This site poses a mixed chemical problem: a binder has to cover exposed hydrophobic side chains while also accommodating acidic groups and loop backbone that would otherwise hydrogen-bond to water. The target is a pyridoxamine 5'-phosphate oxidase N-terminal domain-containing protein from a Chloroflexota bacterium.

Target sequence: MSIAVTGADARAITEGDMNETASWGGFEAASPELARLGRGLFDETGLVMLGTIRRDGSPRVSPVEFFIFAGELYLGMIWQSYKAQDLQRDPRCMVMSTVHDRMLKDGEFKIAGIAAEVTDEAERQAWSAALLEHMGFSPEDGGEPYHLFKIGILTASFAKIENDDWFRLSWRAGDQAGLAHGG

Starting minibinder, with three helices: KRPLDPDGSPEEKAERRAQYREFMALYRELREAGLSREEIVRALARFVRGLNPALREAFAVMATQVE

Backbone model:
């Protein structure tokens, strides 16, 4: 069972709801080293591996572009893609960095999350303008509708192997400071 | 490294924008013609293969995203 939330927005997250999430910004404020390490892995490719839940309960994993902006972790998706439909039906998800090295020298980073679809037009336009400046294009240029989600973070973890020892950090929403697990 | 350079020149970003519009126009044309998602992915992959190397890297994964 997942555990809820902590961070700079403590007032918003202290209502005792075990399912409360943190924004990326709240997570980063509460656990800056873990956020830095995780973002570093995401930035290596510009992609995350997104785990979603199919209608029959089986898993789906898809590569997805991400954009961290204004304290949120955003994932944009083609209109009516299967992964977007999964999230609309069941917002539980996993967001993971890629792993290319069996010695885990660069590490792995995972977020267990709850996806919220962004339907507010002002928020969508702010995201699009920032993405356009950052990358040179955005889905608003495509002439088609698109889905935009932001990820509420339930837990985050990073692990790597360094000099034959485990290095691990983890955090869960509801903690005032990140919990680290040395290896 | 990310496939697209976020600090790219204005000229590079304008090229990405034009190519994205062409990519999405092709997607729309094929969807409206009734092609299956698999057929659309194959056609978009061929379009991406014809791009210069930097743009190919930027759009290759995007071609699979119609599913």
């Amino acid at each position: 069972m997942s555990i809820a939330v902590t961070g700079a927005d403590a007032r918003a997250i202290t209502e005792g709801d075990m399912n409360e999430t943190a924004s990326w910004g709240g997570f980063e404020a509460a656990s800056p080293e873990l956020a830095r390490l995780g973002r570093g892995l995401f930035d290596e490719t510009g992609l995350v591996m997104l785990g979603t839940i199919r209608r029959d309960g089986s898993p789906r994993v898809s590569p997805v572009e991400f954009f961290i902006f204004a304290g949120e972790l955003y994932l944009g998706m083609i209109w009516q893609s299967y992964k977007a439909q999964d999230l609309q039906r069941d917002p539980r998800c996993m967001v993971m960095s890629t792993v290319h090295d069996r010695m885990l020298k660069d590490g792995e980073f995972k977020i267990a999350g709850i996806a919220a679809e962004v339907t507010d037009e002002a928020e969508r336009q702010a995201w699009s303008a920032a993405l356009l400046e950052h990358m040179g294009f955005s889905p608003e240029d495509g002439g088609e509708p698109y889905h935009l989600f932001k990820i509420g973070i339930l837990t985050a973890s990073f692990a790597k192997i360094e000099n034959d020892d485990w290095f691990r950090l983890s955090w869960r929403a509801g903690d005032q400071a990140g919990l680290a697990h040395g290896g | 490294k990310r496939p697209l350079d976020p600090d790219g020149s204005p000229e590079e970003k304008a090229e990405r924008r034009a190519q994205y519009r062409e990519f999405m126009a092709l997607y729309r044309e094929l969807r409206e013609a009734g092609l299956s998602r698999e057929e659309i992915v194959r056609a978009l992959a061929r379009f991406v293969r014809g791009l210069n190397p930097a743009l190919r890297e930027a759009f290759a994964v995007m071609a699979t995203q119609v599913e």

All structures and binding outcomes here come from computer prediction, and none from an assay. Each mutant is built on and compared with the reference, meaning the best design so far.

## Mutant 1: positions 13 and 65

Changing binder lysine 13 to isoleucine and glutamine 65 to phenylalanine gives a large predicted loss. In the reference, Lys13 on helix 1 hydrogen-bonds to the target's Glu133 backbone, while Gln65 on helix 3 bonds to the target's Pro63 backbone and Lys83. Neither new side chain can make such bonds, a plausible cause, although the mutant has no reliable modelled placement to inspect.

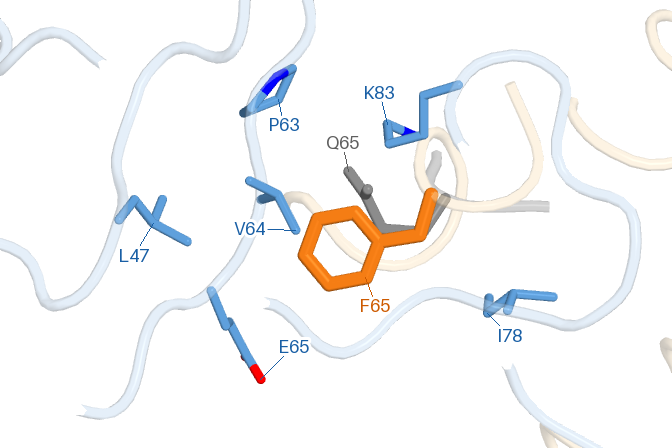
Glutamine 65 to phenylalanine near target Pro63 and Lys83, with the old side chain gray, the new one orange and target residues blue. Dashes in these pictures mark polar contacts in a single prediction; a bond that most other predictions lack is treated as absent in the text.

## Mutant 2: positions 28, 31, 37 and 67

Arginine 28 to asparagine, arginine 31 to tyrosine, arginine 37 to glycine and glutamate 67 to aspartate are together predicted to diminish binding sharply. The binder's Arg28 and Arg31 normally form salt bridges with target Glu144, and its Arg37 and Glu67 touch target Tyr82. Removing the charges around Glu144 may be costly, but the docking is too uncertain to confirm it.

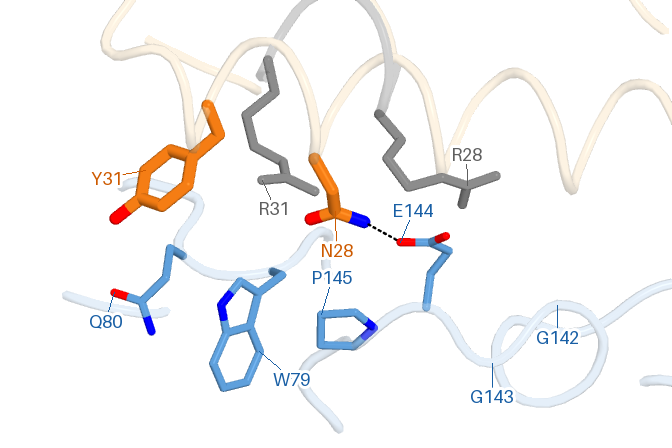
Arginine 28 to asparagine and arginine 31 to tyrosine, near target Gln80, Gly142 and Glu144.

## Mutant 3: positions 6 and 66

Proline 6 to lysine with valine 66 to leucine brings a predicted loss. Position 6, in the binder's opening loop, still meets target His134, and Leu66 sits more fully against target Ile78. However, binder Lys13 leaves target Met135, and binder Gln65 drops a hydrogen bond to target Lys83, though Glu67 picks one up. Proline's rigidity may help organize the loop.

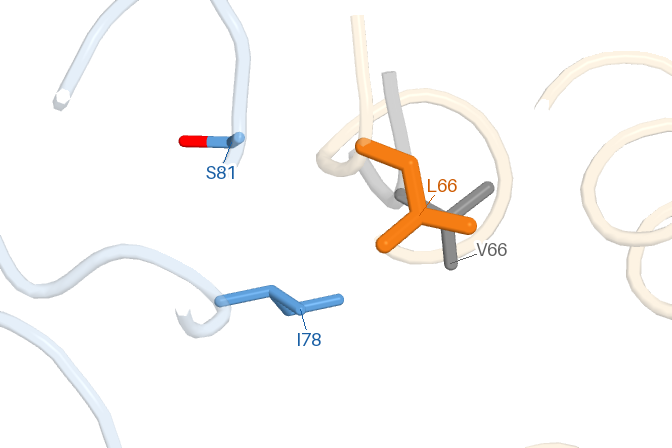
Valine 66 to leucine beside target Ile78 and Ser81.

## Mutant 4: positions 6 and 20

A large predicted loss follows from proline 6 to asparagine and tyrosine 20 to leucine. The binder's Tyr20, on helix 1, spreads across target Phe137, Ser138, Pro139, Asp141 and Gly142, whereas leucine misses Ser138 and Pro139. Asn6 bonds to the target's Glu133 backbone as binder Lys13 lets go of it. A flat ring probably covers this surface better, though either change could contribute.

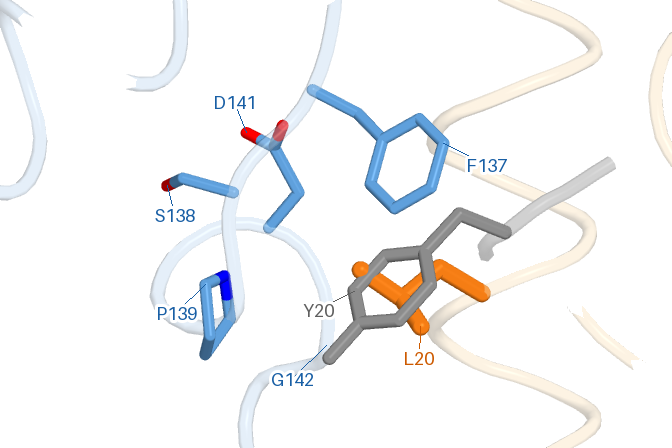
Tyrosine 20 to leucine against the target stretch from Phe137 to Gly142.

## Mutant 5: positions 1 and 4

With lysine 1 to arginine and leucine 4 to histidine, predicted binding is essentially unchanged. Position 1 has no lasting contact either way. His4 trades the leucine's partners, target Met135 and Phe137, for target Thr45 and Gly46, while binder Pro6 reaches Met135. The loop seems able to rearrange and compensate.

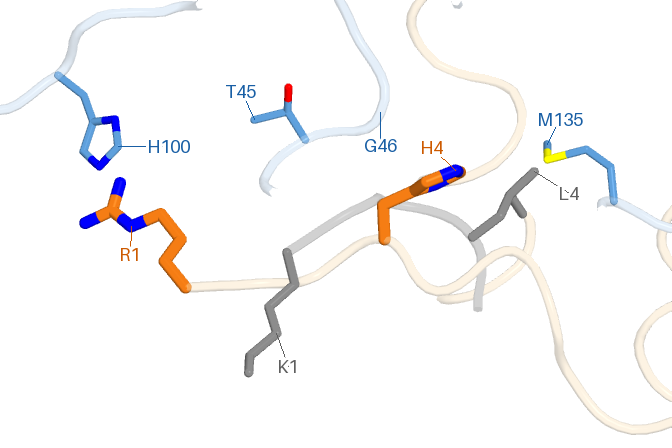
Leucine 4 to histidine and lysine 1 to arginine near target Thr45, Gly46 and Met135, with the old binder laid onto the new pose.

## Mutant 6: positions 16, 17, 24 and 28

Changing arginine 16 to methionine, arginine 17 to tyrosine, methionine 24 to serine and arginine 28 to serine is predicted to diminish binding greatly. These changes remove helix 1's salt bridges from Arg17 to target Asp141 and from Arg28 to target Glu144, plus the methionine lying against target Ile78 and Gly142. No dependable complex emerges, so the cost cannot be divided among them.

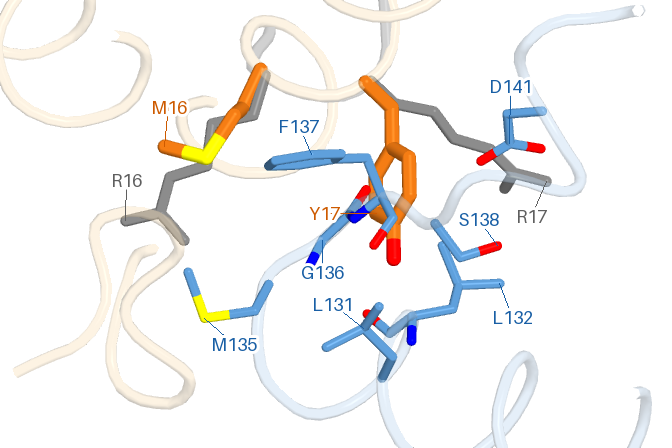
Arginine 17 to tyrosine and arginine 16 to methionine near target Met135, Phe137 and Asp141, with the mutant laid onto the earlier design's pose.

## Mutant 7: positions 37 and 65

Arginine 37 to lysine and glutamine 65 to asparagine yield a predicted gain. Lys37, on helix 2, keeps the bond to the target's Gln80 backbone and the contact with target Tyr82. Asn65 retains the bonds to target Pro63 and Lys83 and adds a backbone hydrogen bond to Lys83. The shorter amide may let helix 3 settle closer. Both changes enter the reference.

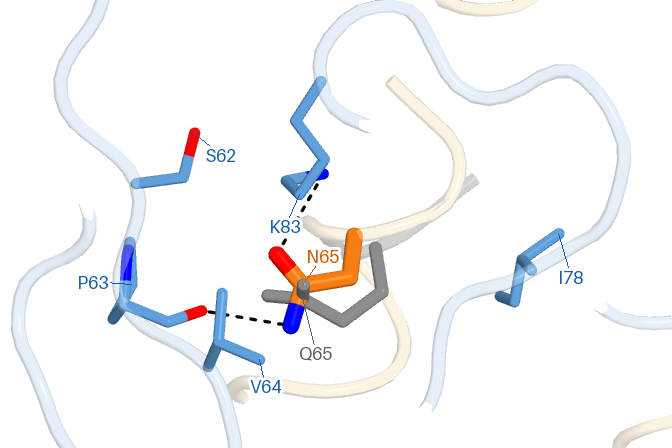
Glutamine 65 to asparagine near target Pro63 and Lys83.

## Mutant 8: positions 16 and 41

The pairing of arginine 16 to tryptophan and valine 41 to alanine is predicted to boost binding. Trp16 gives up arginine's bond to the target's Met135 backbone and lies against both Met135 and Phe137, a natural setting for a large aromatic ring. Position 41 stays off the interface, making tryptophan the likelier contributor, though it is not tested alone. Both are carried forward.

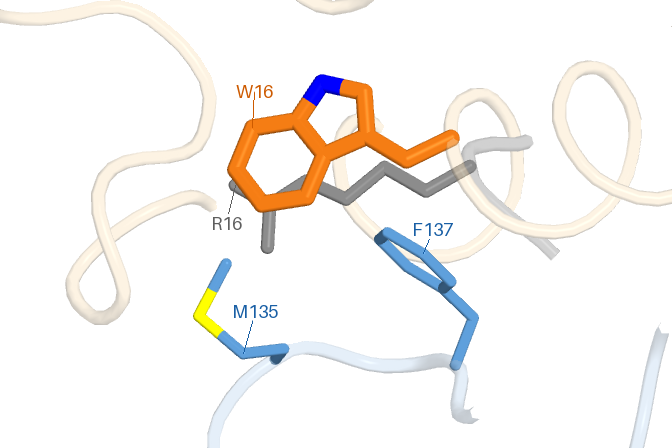
Arginine 16 to tryptophan beside target Met135 and Phe137.

## Mutant 9: positions 19, 21, 49 and 64

Glutamine 19 to valine, arginine 21 to isoleucine, arginine 49 to serine and threonine 64 to isoleucine produce a predicted gain. Ile21 still touches target Asp141 but gives up the salt bridge, leaving binder Arg17 to pair with that acid. Ile64 grazes target Pro63, binder Phe59 regains target Phe137, and positions 19 and 49 make no lasting contact. These shifts do not clearly explain the gain. All four changes join the reference.

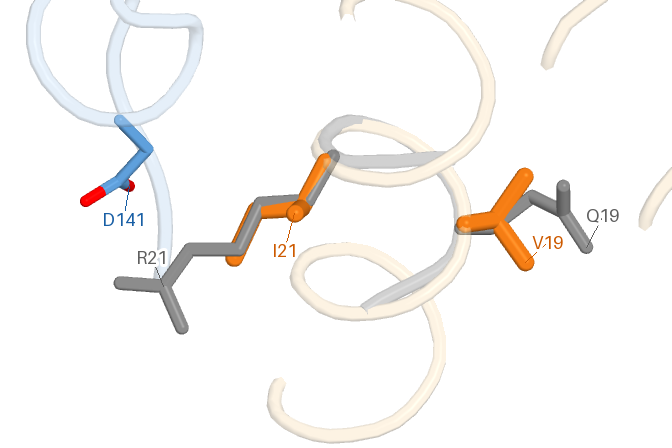
Arginine 21 to isoleucine and glutamine 19 to valine, shown with target Asp141.

## Mutant 10: positions 4 and 37

Leucine 4 to glycine plus lysine 37 back to arginine is predicted to diminish binding. Arg37 actually reaches further, adding a bond to the target's Trp79 backbone. But Gly4 loses target Phe137, and the binder's Pro6 and Trp16 both leave target Met135. A floppier loop may uncover this hydrophobic patch, although the arginine could share responsibility.

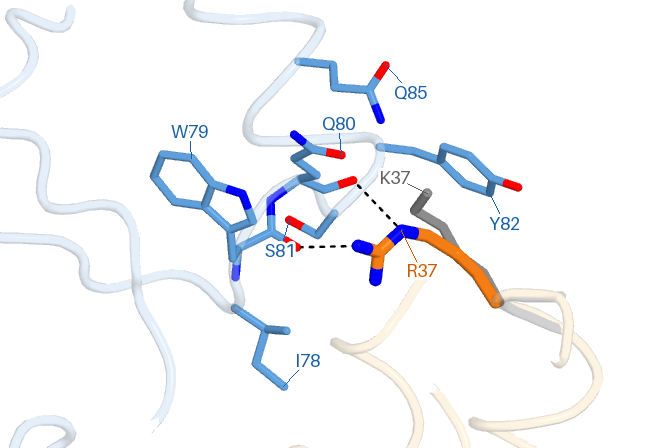
Lysine 37 to arginine near target Trp79, Gln80, Ser81 and Tyr82.

## Mutant 11: positions 20 and 64

Tyrosine 20 to glutamine and isoleucine 64 to methionine cause a large predicted loss. Gln20 keeps only target Phe137, abandoning Pro139, Asp141 and Gly142, while Met64 loses a marginal contact with target Pro63. As with leucine earlier, reduced coverage at position 20 looks like the main problem.

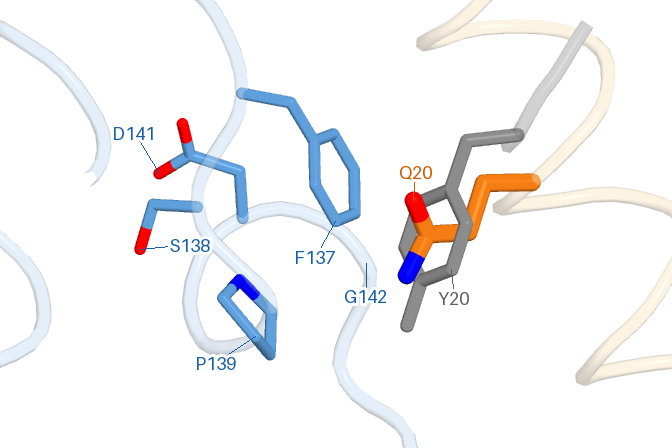
Tyrosine 20 to glutamine beside target Phe137, Pro139, Asp141 and Gly142.

## Mutant 12: positions 8, 22, 45 and 51

Predicted binding holds about level after glycine 8 to alanine, glutamate 22 to arginine, alanine 45 to arginine and leucine 51 to glutamine. None of these binder positions stays in contact with the target, which probably explains the tolerance. The reference stands.

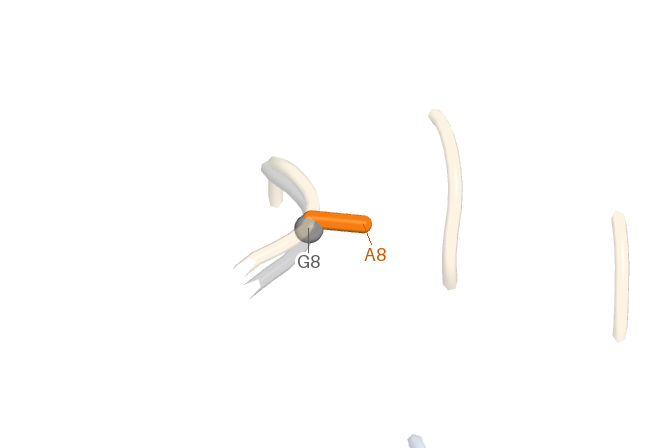
Glycine 8 to alanine, with no target residue close enough to draw.

## Mutant 13: positions 13 and 31

For lysine 13 to tryptophan with arginine 31 to histidine, the result is a large predicted loss. Trp13 touches target Gly136 but loses Met135 and the lysine's backbone bond, which in this reference goes to target His134. His31 swaps the salt bridge with target Glu144 for a hydrogen bond to target Gln80. The binder shifts, suggesting that these long, basic side chains help hold it in register.

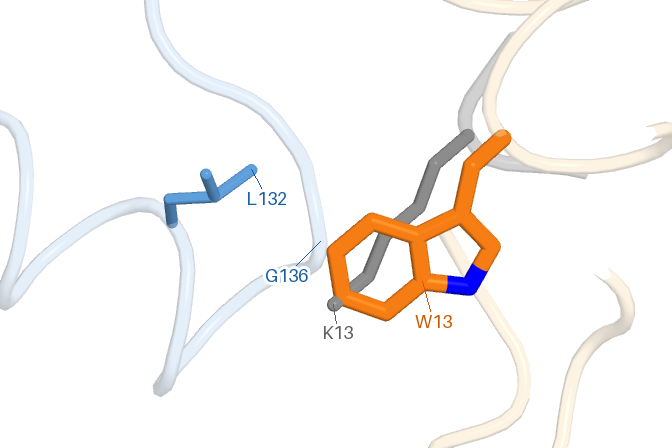
Lysine 13 to tryptophan near target Leu132 and Gly136, with the old binder laid onto the new pose.

## Mutant 14: positions 2 and 27

Arginine 2 to tryptophan and tyrosine 27 to asparagine are predicted to diminish binding substantially. Trp2 meets target Gly46 but loses Thr45 and the bond to the Asp43 backbone. Asn27 hydrogen-bonds to target Glu144 but no longer covers target Ile78, and binder Arg28 loses its salt bridge to Glu144. The tyrosine ring may support that neighbouring charge pair.

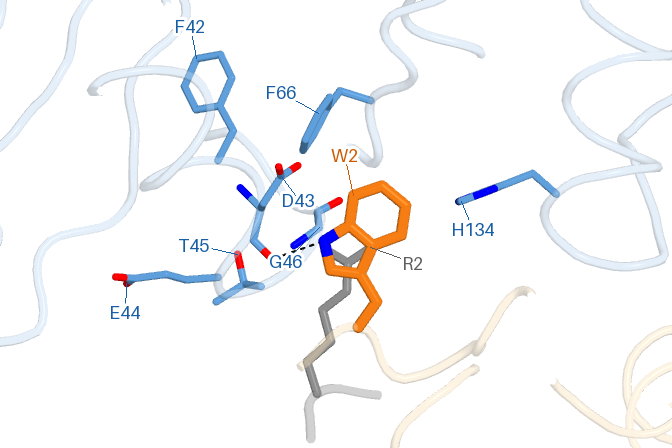
Arginine 2 to tryptophan near target Asp43, Thr45 and Gly46.

## Mutant 15: positions 4, 20, 21 and 27

Together, leucine 4 to tyrosine, tyrosine 20 to phenylalanine, isoleucine 21 to valine and tyrosine 27 to aspartate give a large predicted loss. Tyr4 adds target Met135. Phe20 keeps target Phe137 and Pro139 but leaves Asp141 and Gly142, both of which Val21 touches. Asp27 only brushes target Ile78 and brings negative charge toward an acidic region. That mismatch or the missing hydroxyl at position 20 could be responsible.

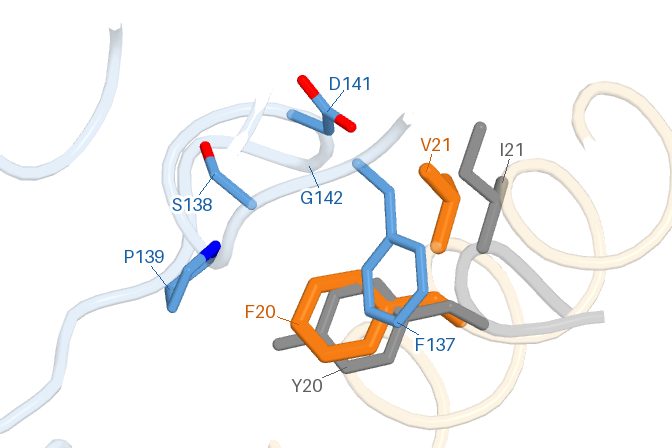
Tyrosine 20 to phenylalanine and isoleucine 21 to valine along target Phe137 to Gly142.

## What the predictions favor

The best design is mutant 9, which includes the changes from mutants 7 and 8. It has a confidently modelled interface and a large predicted gain over the start.

Its sequence: KRPLDPDGSPEEKAEWRAVYIEFMALYRELREAGLSKEEIARALARFVSGLNPALREAFAVMAINVE

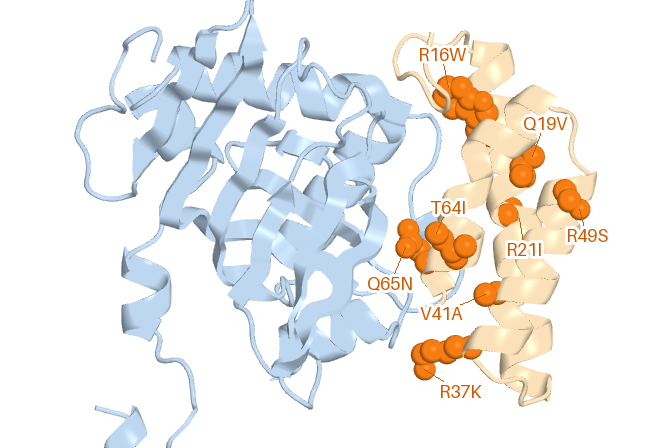
The whole final complex, with the target pale blue, the binder pale orange and side chains that differ from the start as orange spheres.

Because every change comes in a group, these preferences are inferences. Helix 1 carries most of the interface. The predictions favor aromatic cover there: Trp16 over target Met135 and Phe137, Tyr20 across target Phe137 to Gly142, and Tyr27 against target Ile78 and Glu144. They also favor long, basic side chains, with Arg17 facing target Asp141, Arg28 and Arg31 facing target Glu144, and Lys13 bonding to the target backbone. The salt bridge from position 21 appears dispensable.

Elsewhere, the favored binder has Lys37 at target Gln80 and Tyr82, the short amide of Asn65 at target Pro63 and Lys83, and Arg2, Leu4 and Pro6 in its opening loop. The predictions argue against replacing Tyr20, shrinking Tyr27, stripping positive charge from around target Glu144, making the opening loop more flexible, or putting bulky hydrophobic groups at positions 2, 13 or 65.